# Designing a minibinder for a Rhodococcus ESX-1 secretion-associated protein

The binder covered a mostly helical surface on an ESX-1 secretion-associated protein from Rhodococcus, where leucines and methionines lay among a few acidic side chains. All structures and binding outcomes here came from computational prediction, not from experiment.

Target sequence: MSLYVDPDELDRAAGVYTGAATDTADLVDTCPTSVDAGLATGPLTGMLAQIVTDLAGMVELLGGTGGLLTTTAQTYRDADDETAAALVRAWSE

Starting binder, 86 residues: MALLALLRRILRRFLKEVSVLASASSSGSSSSDSSSSSSDDDAAEIAKELEKYEKKLEKYIDKDDPANAIEAFREMIKMFPKFFKS

Folding the sequences together gives this model.
């Protein structure tokens, strides 16, 4: 029973994405900028920078997706109400 | 698409970082007989855990189950600070 989109499910999915984005951002904030590994310090620090760059991209993707899902849920709820109201008005004409 | 691919790329890079760190600990101290091989064991153990997460993520990616893939990723990133403590 239901339409093909459930706004409450979209909000719950948004929470998963937003929570993961927050956790990832916290990791980036606490991640060391270098790794002491003797002769391997240079290469490992470079690889760490690549990981941090990817994590920052993940934060943007997760947060953006979460926000989009939240906005979509709100838009869907508003459109659903307006669509129902518009259909009633159209039938009353 | 991009989310799952990026997630997989991050995991692969992290696994590579841990593997190089484990190798550097062994190789870097190979000139003197390593007496603290427990560090090497810890890095190997971490690499095994990361391989488990990689397989779990691939499974959820194949199932097109992004929610569970993200949850596995969240568990994995909580291990990052443990891996970089030195």
């Amino acid at each position: 029973m239901s339409l093909y989109v459930d706004p409450d499910e979209l909000d719950r999915a948004a929470g998963v994405y937003t929570g993961a984005a927050t956790d990832t951002a916290d990791l980036v904030d606490t991640c060391p900028t270098s790794v002491d590994a003797g002769l391997a310090t240079g290469p490992l620090t470079g690889m760490l920078a690549q990981i941090v760059t990817d994590l920052a991209g993940m934060v943007e993707l997760l947060g953006g997706t979460g926000g989009l899902l939240t906005t979509t849920a709100q838009t869907y709820r508003d459109a659903d109400d307006e669509t129902a109201a518009a259909l009633v008005r159209a039938w009353s004409e | 698409m991009a989310l799952l691919a990026l997630l997989r790329r991050i995991l692969r890079r992290f696994l590579k970082e841990v593997s190089v760190l484990a190798s550097a600990s062994s190789s870097g101290s190979s000139s003197s007989d390593s007496s603290s091989s427990s560090s090497d064991d810890d890095a190997a153990e971490i690499a095994k855990e990361l391989e488990k997460y990689e397989k779990k993520l691939e499974k959820y990616i194949d199932k097109d189950d992004p929610a569970n893939a993200i949850e596995a990723f969240r568990e994995m990133i909580k291990m990052f600070p443990k891996f970089f403590k030195s």

The binder's first helix ran along the target from L44 to M58, while its third helix covered the target's V16 to L27. Each candidate was made from the current lead, the best design so far, and compared with it.

## The first helix and the positions around it

The first candidate, E17R, replaced a binder glutamate that lay against the target's L44, M47, L48 and I51. It was predicted to diminish binding sharply. No reliable pose emerged, perhaps because the longer, positive arginine fitted poorly among those hydrophobic residues in this arrangement.

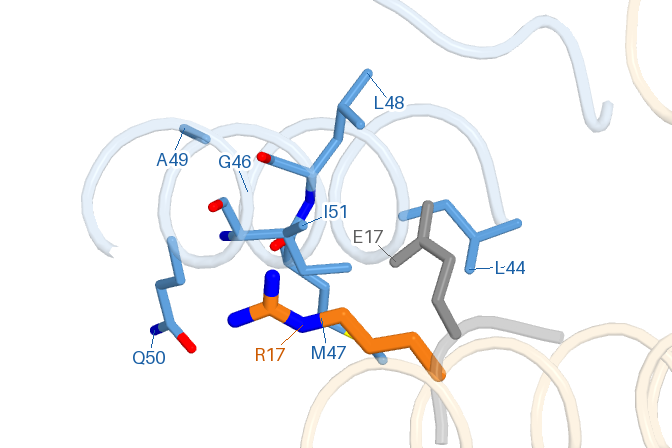
E17R overlaid on the lead's pose near target L44, M47, L48 and I51, with the old side chain gray, the new one orange and target residues blue. Throughout, dashed lines are the polar contacts of just the one model drawn; only those that persist from model to model count as bonds in the text.

L11A/S37Y altered two positions with no steady hold on the target. Predicted binding stayed about level. Neither new residue engaged the target, though binder F80 lost contact with target L55.

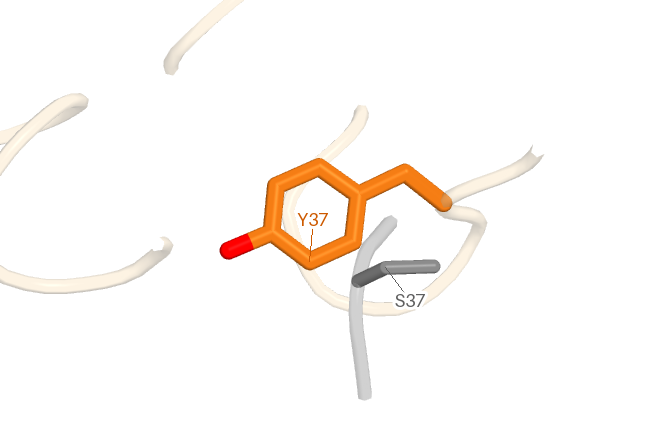
S37Y, with no target residue close enough to draw.

S25V replaced a first-helix serine that also lacked a lasting contact. The change was predicted to diminish binding, and the pose became uncertain. The contacts did not explain why.

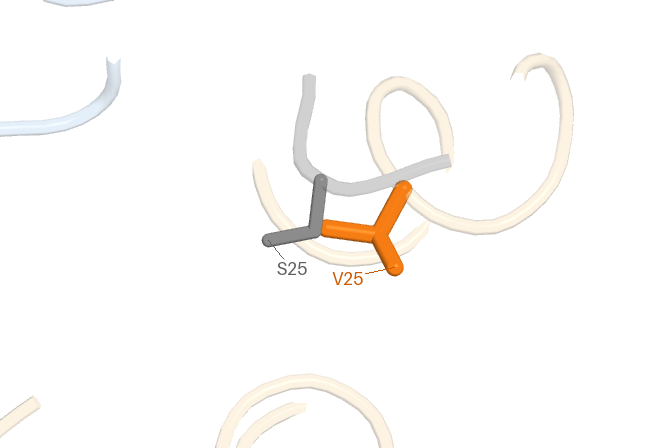
S25V, with no target residue in drawing range.

S37Y was next tried alone, at a second-helix site that made no regular contact. It left predicted binding essentially unchanged. The tyrosine, too, stayed clear of the target.

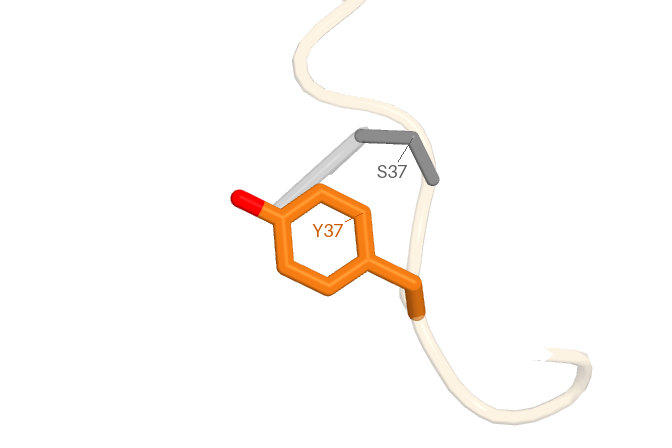
S37Y, with the old binder overlaid on the new pose and no target residue near enough to draw.

E17R/L21F/K85N changed the glutamate again, along with a leucine touching target L44 and a lysine outside the interface. The set was predicted to diminish binding severely and gave no dependable pose. E17R alone had done as much, so little could be learned about its companions.

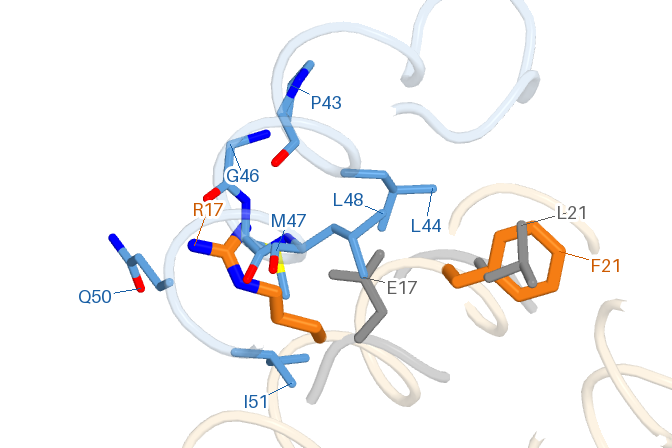
E17R and L21F overlaid on the lead's pose near target L44, M47, L48 and I51.

In R13S/F73H/K78Y, the old arginine had hydrogen-bonded to target Q50, rested on I51 and formed a salt bridge with D54. Binder F73 had touched target M58, while K78 had no steady partner. Predicted binding diminished, and the binder could not be placed with confidence. Losing the salt bridge or making position 73 more polar could each have contributed.

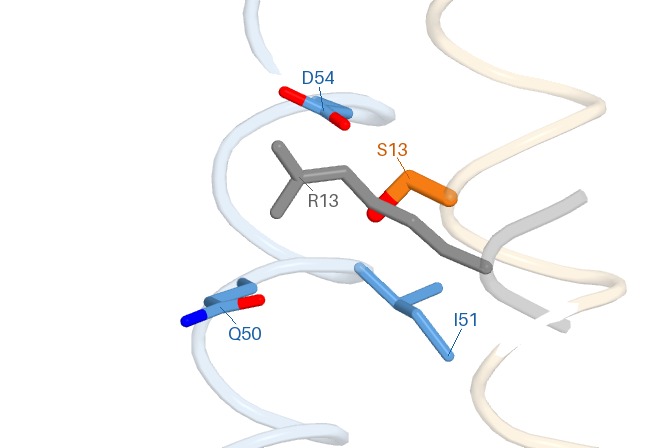
R13S overlaid on the lead's pose beside target Q50, I51 and D54.

L4P/L21F replaced a non-contacting leucine near the N-terminus and the leucine on target L44. The pair was predicted to boost binding and became the current lead. Binder F21 reached the target's V35, L44, M47, L48 and I51, whereas P4 only grazed target Y17. The pose shifted: binder M1 gained target L69, binder L7 gained target Y17 and L61, and binder L3 lost target Y17, M58 and L62. The larger ring plausibly filled the hydrophobic patch better, although neither change was tested alone.

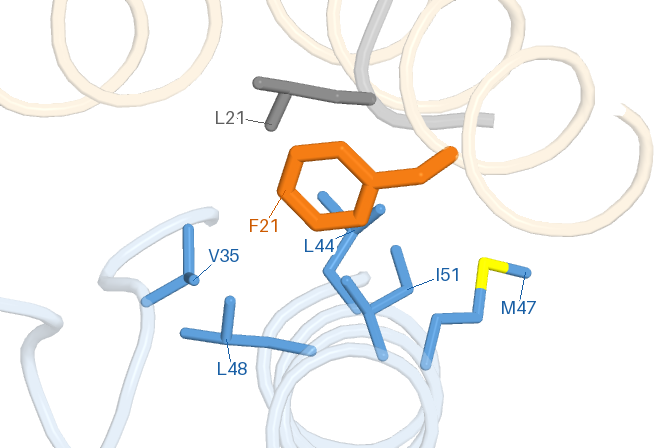
L21F among target V35, L44, M47, L48 and I51, with the old binder overlaid on the new pose.

## The third helix and its neighbours

Next came E17R/S36D/I77L. Binder E17 now touched target I51 and sat near the like-charged D54, S36 had no steady contact, and I77 lay on target D23, T24 and L27. Predicted binding held about steady, and the lead was kept. R17 touched target Q50 and I51 and formed a salt bridge with D54, L77 kept the isoleucine's partners, and D36 stayed free. The shifted pose may have made arginine tolerable by offering it an acidic partner.

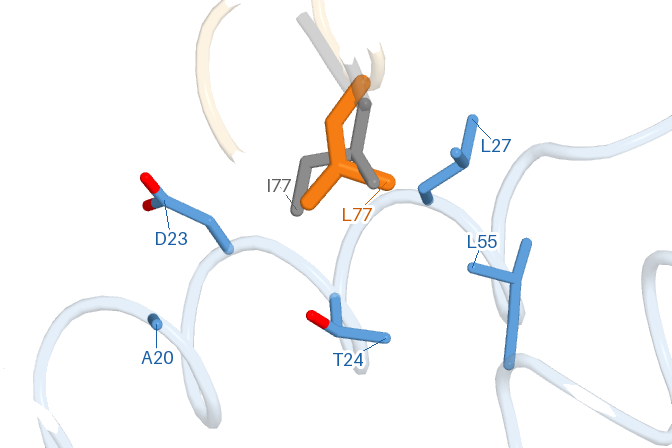
I77L beside target D23, T24 and L27.

F14W/I77N enlarged a ring resting on target L55 and put an amide in place of the isoleucine on target D23, T24 and L27. This was predicted to diminish binding greatly, leaving no trustworthy pose. Tryptophan may have crowded the interface, or asparagine may have been too polar for target L27.

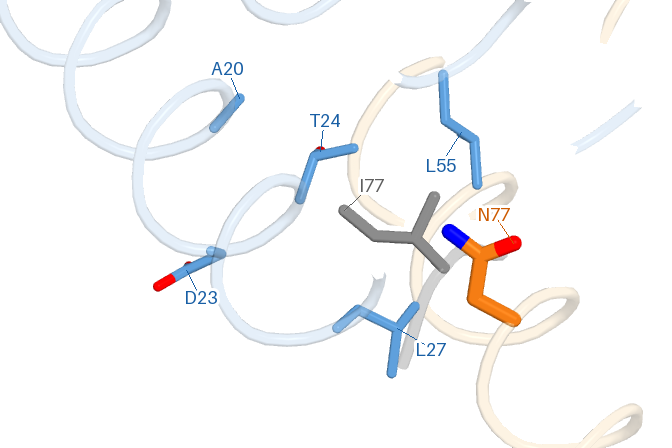
I77N near target D23, T24 and L27.

S25V/S37Y/I77L combined changes at a serine now brushing target L44, the unengaged second-helix serine, and the isoleucine on target D23, T24 and L27. Together they were predicted to boost binding, and all were carried forward. Binder V25 settled on target L44, L77 kept the same neighbours, and Y37 remained free. Binder F14 also gained target M58, while F80 lost target L27. The shifted pose may have given valine a hydrophobic partner it had lacked earlier, but its share of the gain was not isolated.

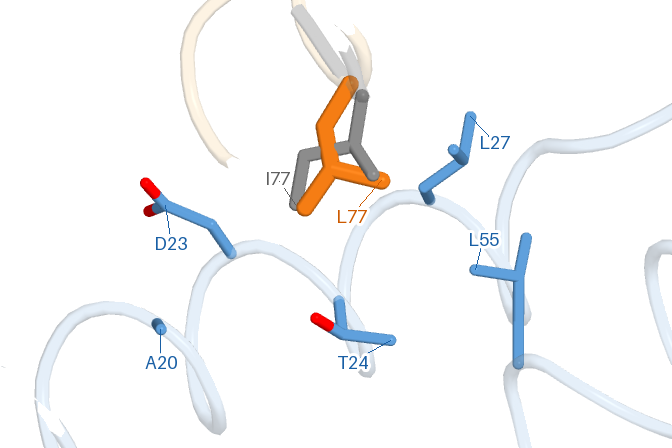
I77L with target A20, D23, T24, L27 and L55.

F21T/R74Q replaced the ring on target V35, L44, M47 and I51, and an arginine that lay over target G19 and A20 and formed a salt bridge with D23. Predicted binding diminished steeply, with no credible pose. Giving up both hydrophobic bulk and a charge pair was the likely cause.

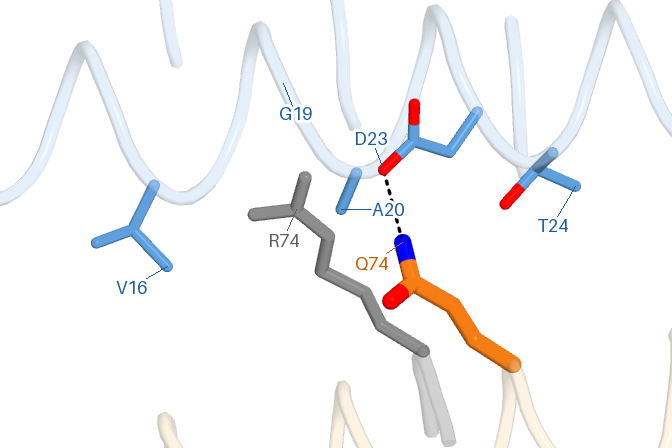
R74Q near target G19, A20 and D23.

R74L changed only that arginine, the partner of target D23. It was predicted to diminish binding. The leucine touched just target A20, while binder L77 lost target D23 and binder F14 lost target M58. This suggested that a hydrophobic side chain could not stand in for the salt bridge.

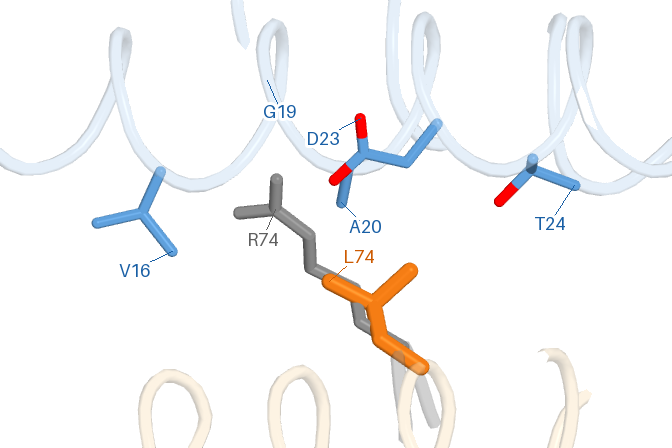
R74L near target G19, A20 and D23.

## The binder's ends and the helical core

L6Q put a polar residue in place of a leucine touching target L61. The change was predicted to boost binding, and this candidate became the current lead. Glutamine kept the contact, and binder I10 gained target D54 and G57. The helix may have seated more closely, with the amide suiting a partly exposed edge.

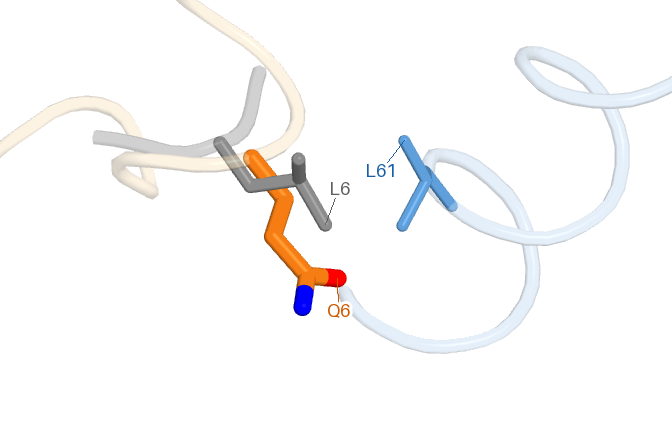
L6Q beside target L61.

K85N replaced a lysine near the C-terminus that had no regular target contact. Predicted binding hardly moved. The asparagine made no steady contact either, and the change was not kept.

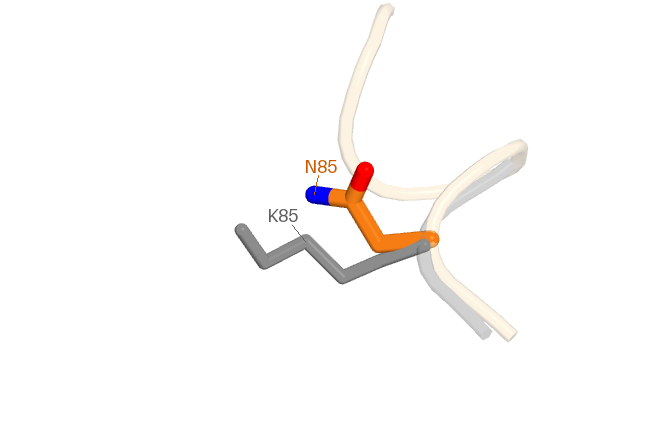
K85N, with no target residue close enough to show.

L3P/I10R altered a leucine on target Y17 and an isoleucine spanning target D54, G57, M58 and L61. The pair was predicted to diminish binding. P3 only skimmed target T65, and R10 kept M58 and L61 without pairing with D54. Binder L7 lost target L62, and binder F14 lost target M58. Looser packing near the N-terminus was a plausible cause.

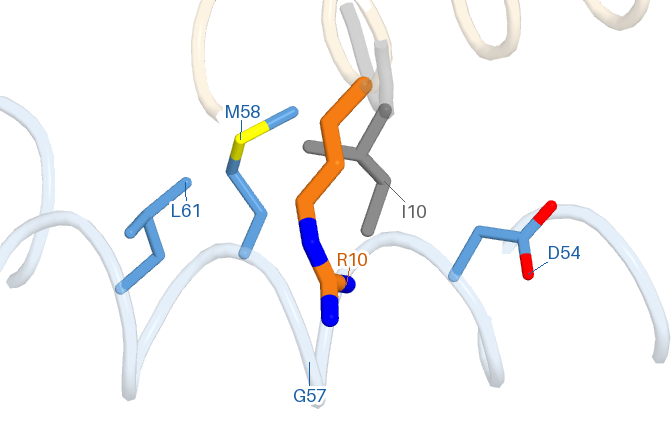
I10R near target D54, G57, M58 and L61.

F14M/F73K/L77F changed residues that had covered, respectively, the target's I51, L55 and M58; L55 and M58; and D23, T24 and L27. A large drop in binding was predicted, and no pose was convincing. Burying a lysine against hydrophobic residues was probably costly, though either other change could also have disturbed the fit.

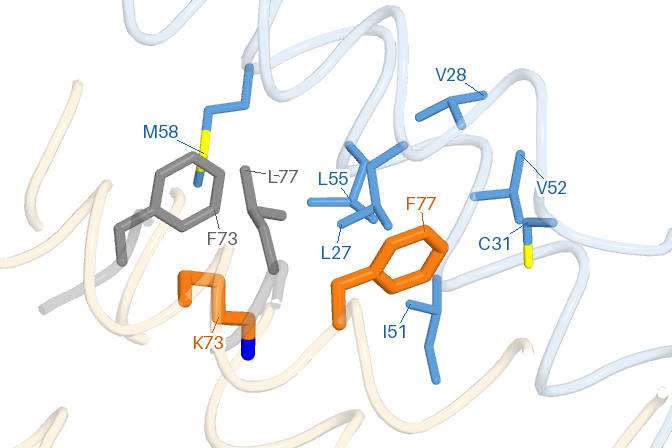
L77F and F73K near target L27, I51, L55 and M58.

I10R/A24V paired a change at the isoleucine on target D54, G57, M58 and L61 with one at an alanine just brushing target L44 and M47. Predicted binding was much the same, so the lead stood. Binder R10 again touched target M58 and L61, V24 rested on target L44, and F14 lost target M58. Either valine offset a cost of arginine, or L3P had caused much of the earlier decline.

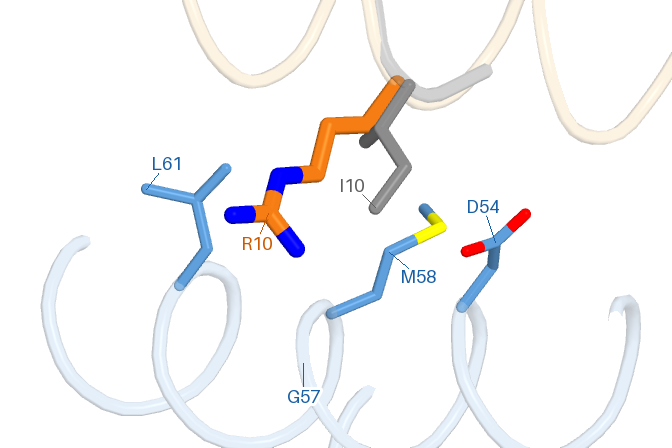
I10R with target D54, G57, M58 and L61.

## What this surface wants from a binder

The best design carried L4P/L6Q/L21F/S25V/S37Y/I77L. Its interface was modelled with confidence, and it was predicted to bind far better than the starting design.

Final binder: MALPAQLRRILRRFLKEVSVFASAVSSGSSSSDSSSYSSDDDAAEIAKELEKYEKKLEKYIDKDDPANAIEAFREMLKMFPKFFKS

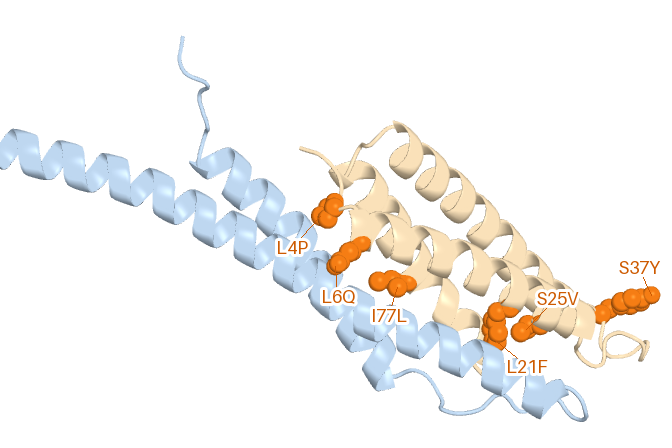
The final complex, with the target pale blue, the binder pale orange and side chains that differ from the start as orange spheres.

The predictions favored a continuous hydrophobic face. Binder F21 covered the target's V35, L44, M47 and I51, with binder V25 alongside on L44. Binder F14 and F73 met target L55 and M58, binder L7 and I10 extended the face to target L61 and L62, and binder L77, F80 and F84 covered target L27, I51 and L48. Aromatic rings appeared to suit binder positions 14, 21 and 73, specifically phenylalanine, and a branched aliphatic side chain suited 77, although these preferences rested on combined changes.

Around that face, the predictions favored arginines opposite the target's acids: binder R74 at D23, supported by a single change, and less certainly binder R13 at D54. Glutamine was preferred to leucine at binder position 6, while positions 37 and 85 mattered little.

The predictions argued against removing those salt bridges or placing polar, charged or oversized residues in the core. They also cautioned against judging a change apart from its pose, since E17R and S25V were each unfavorable alone at first, yet appeared in neutral or improved combinations after the binder had shifted.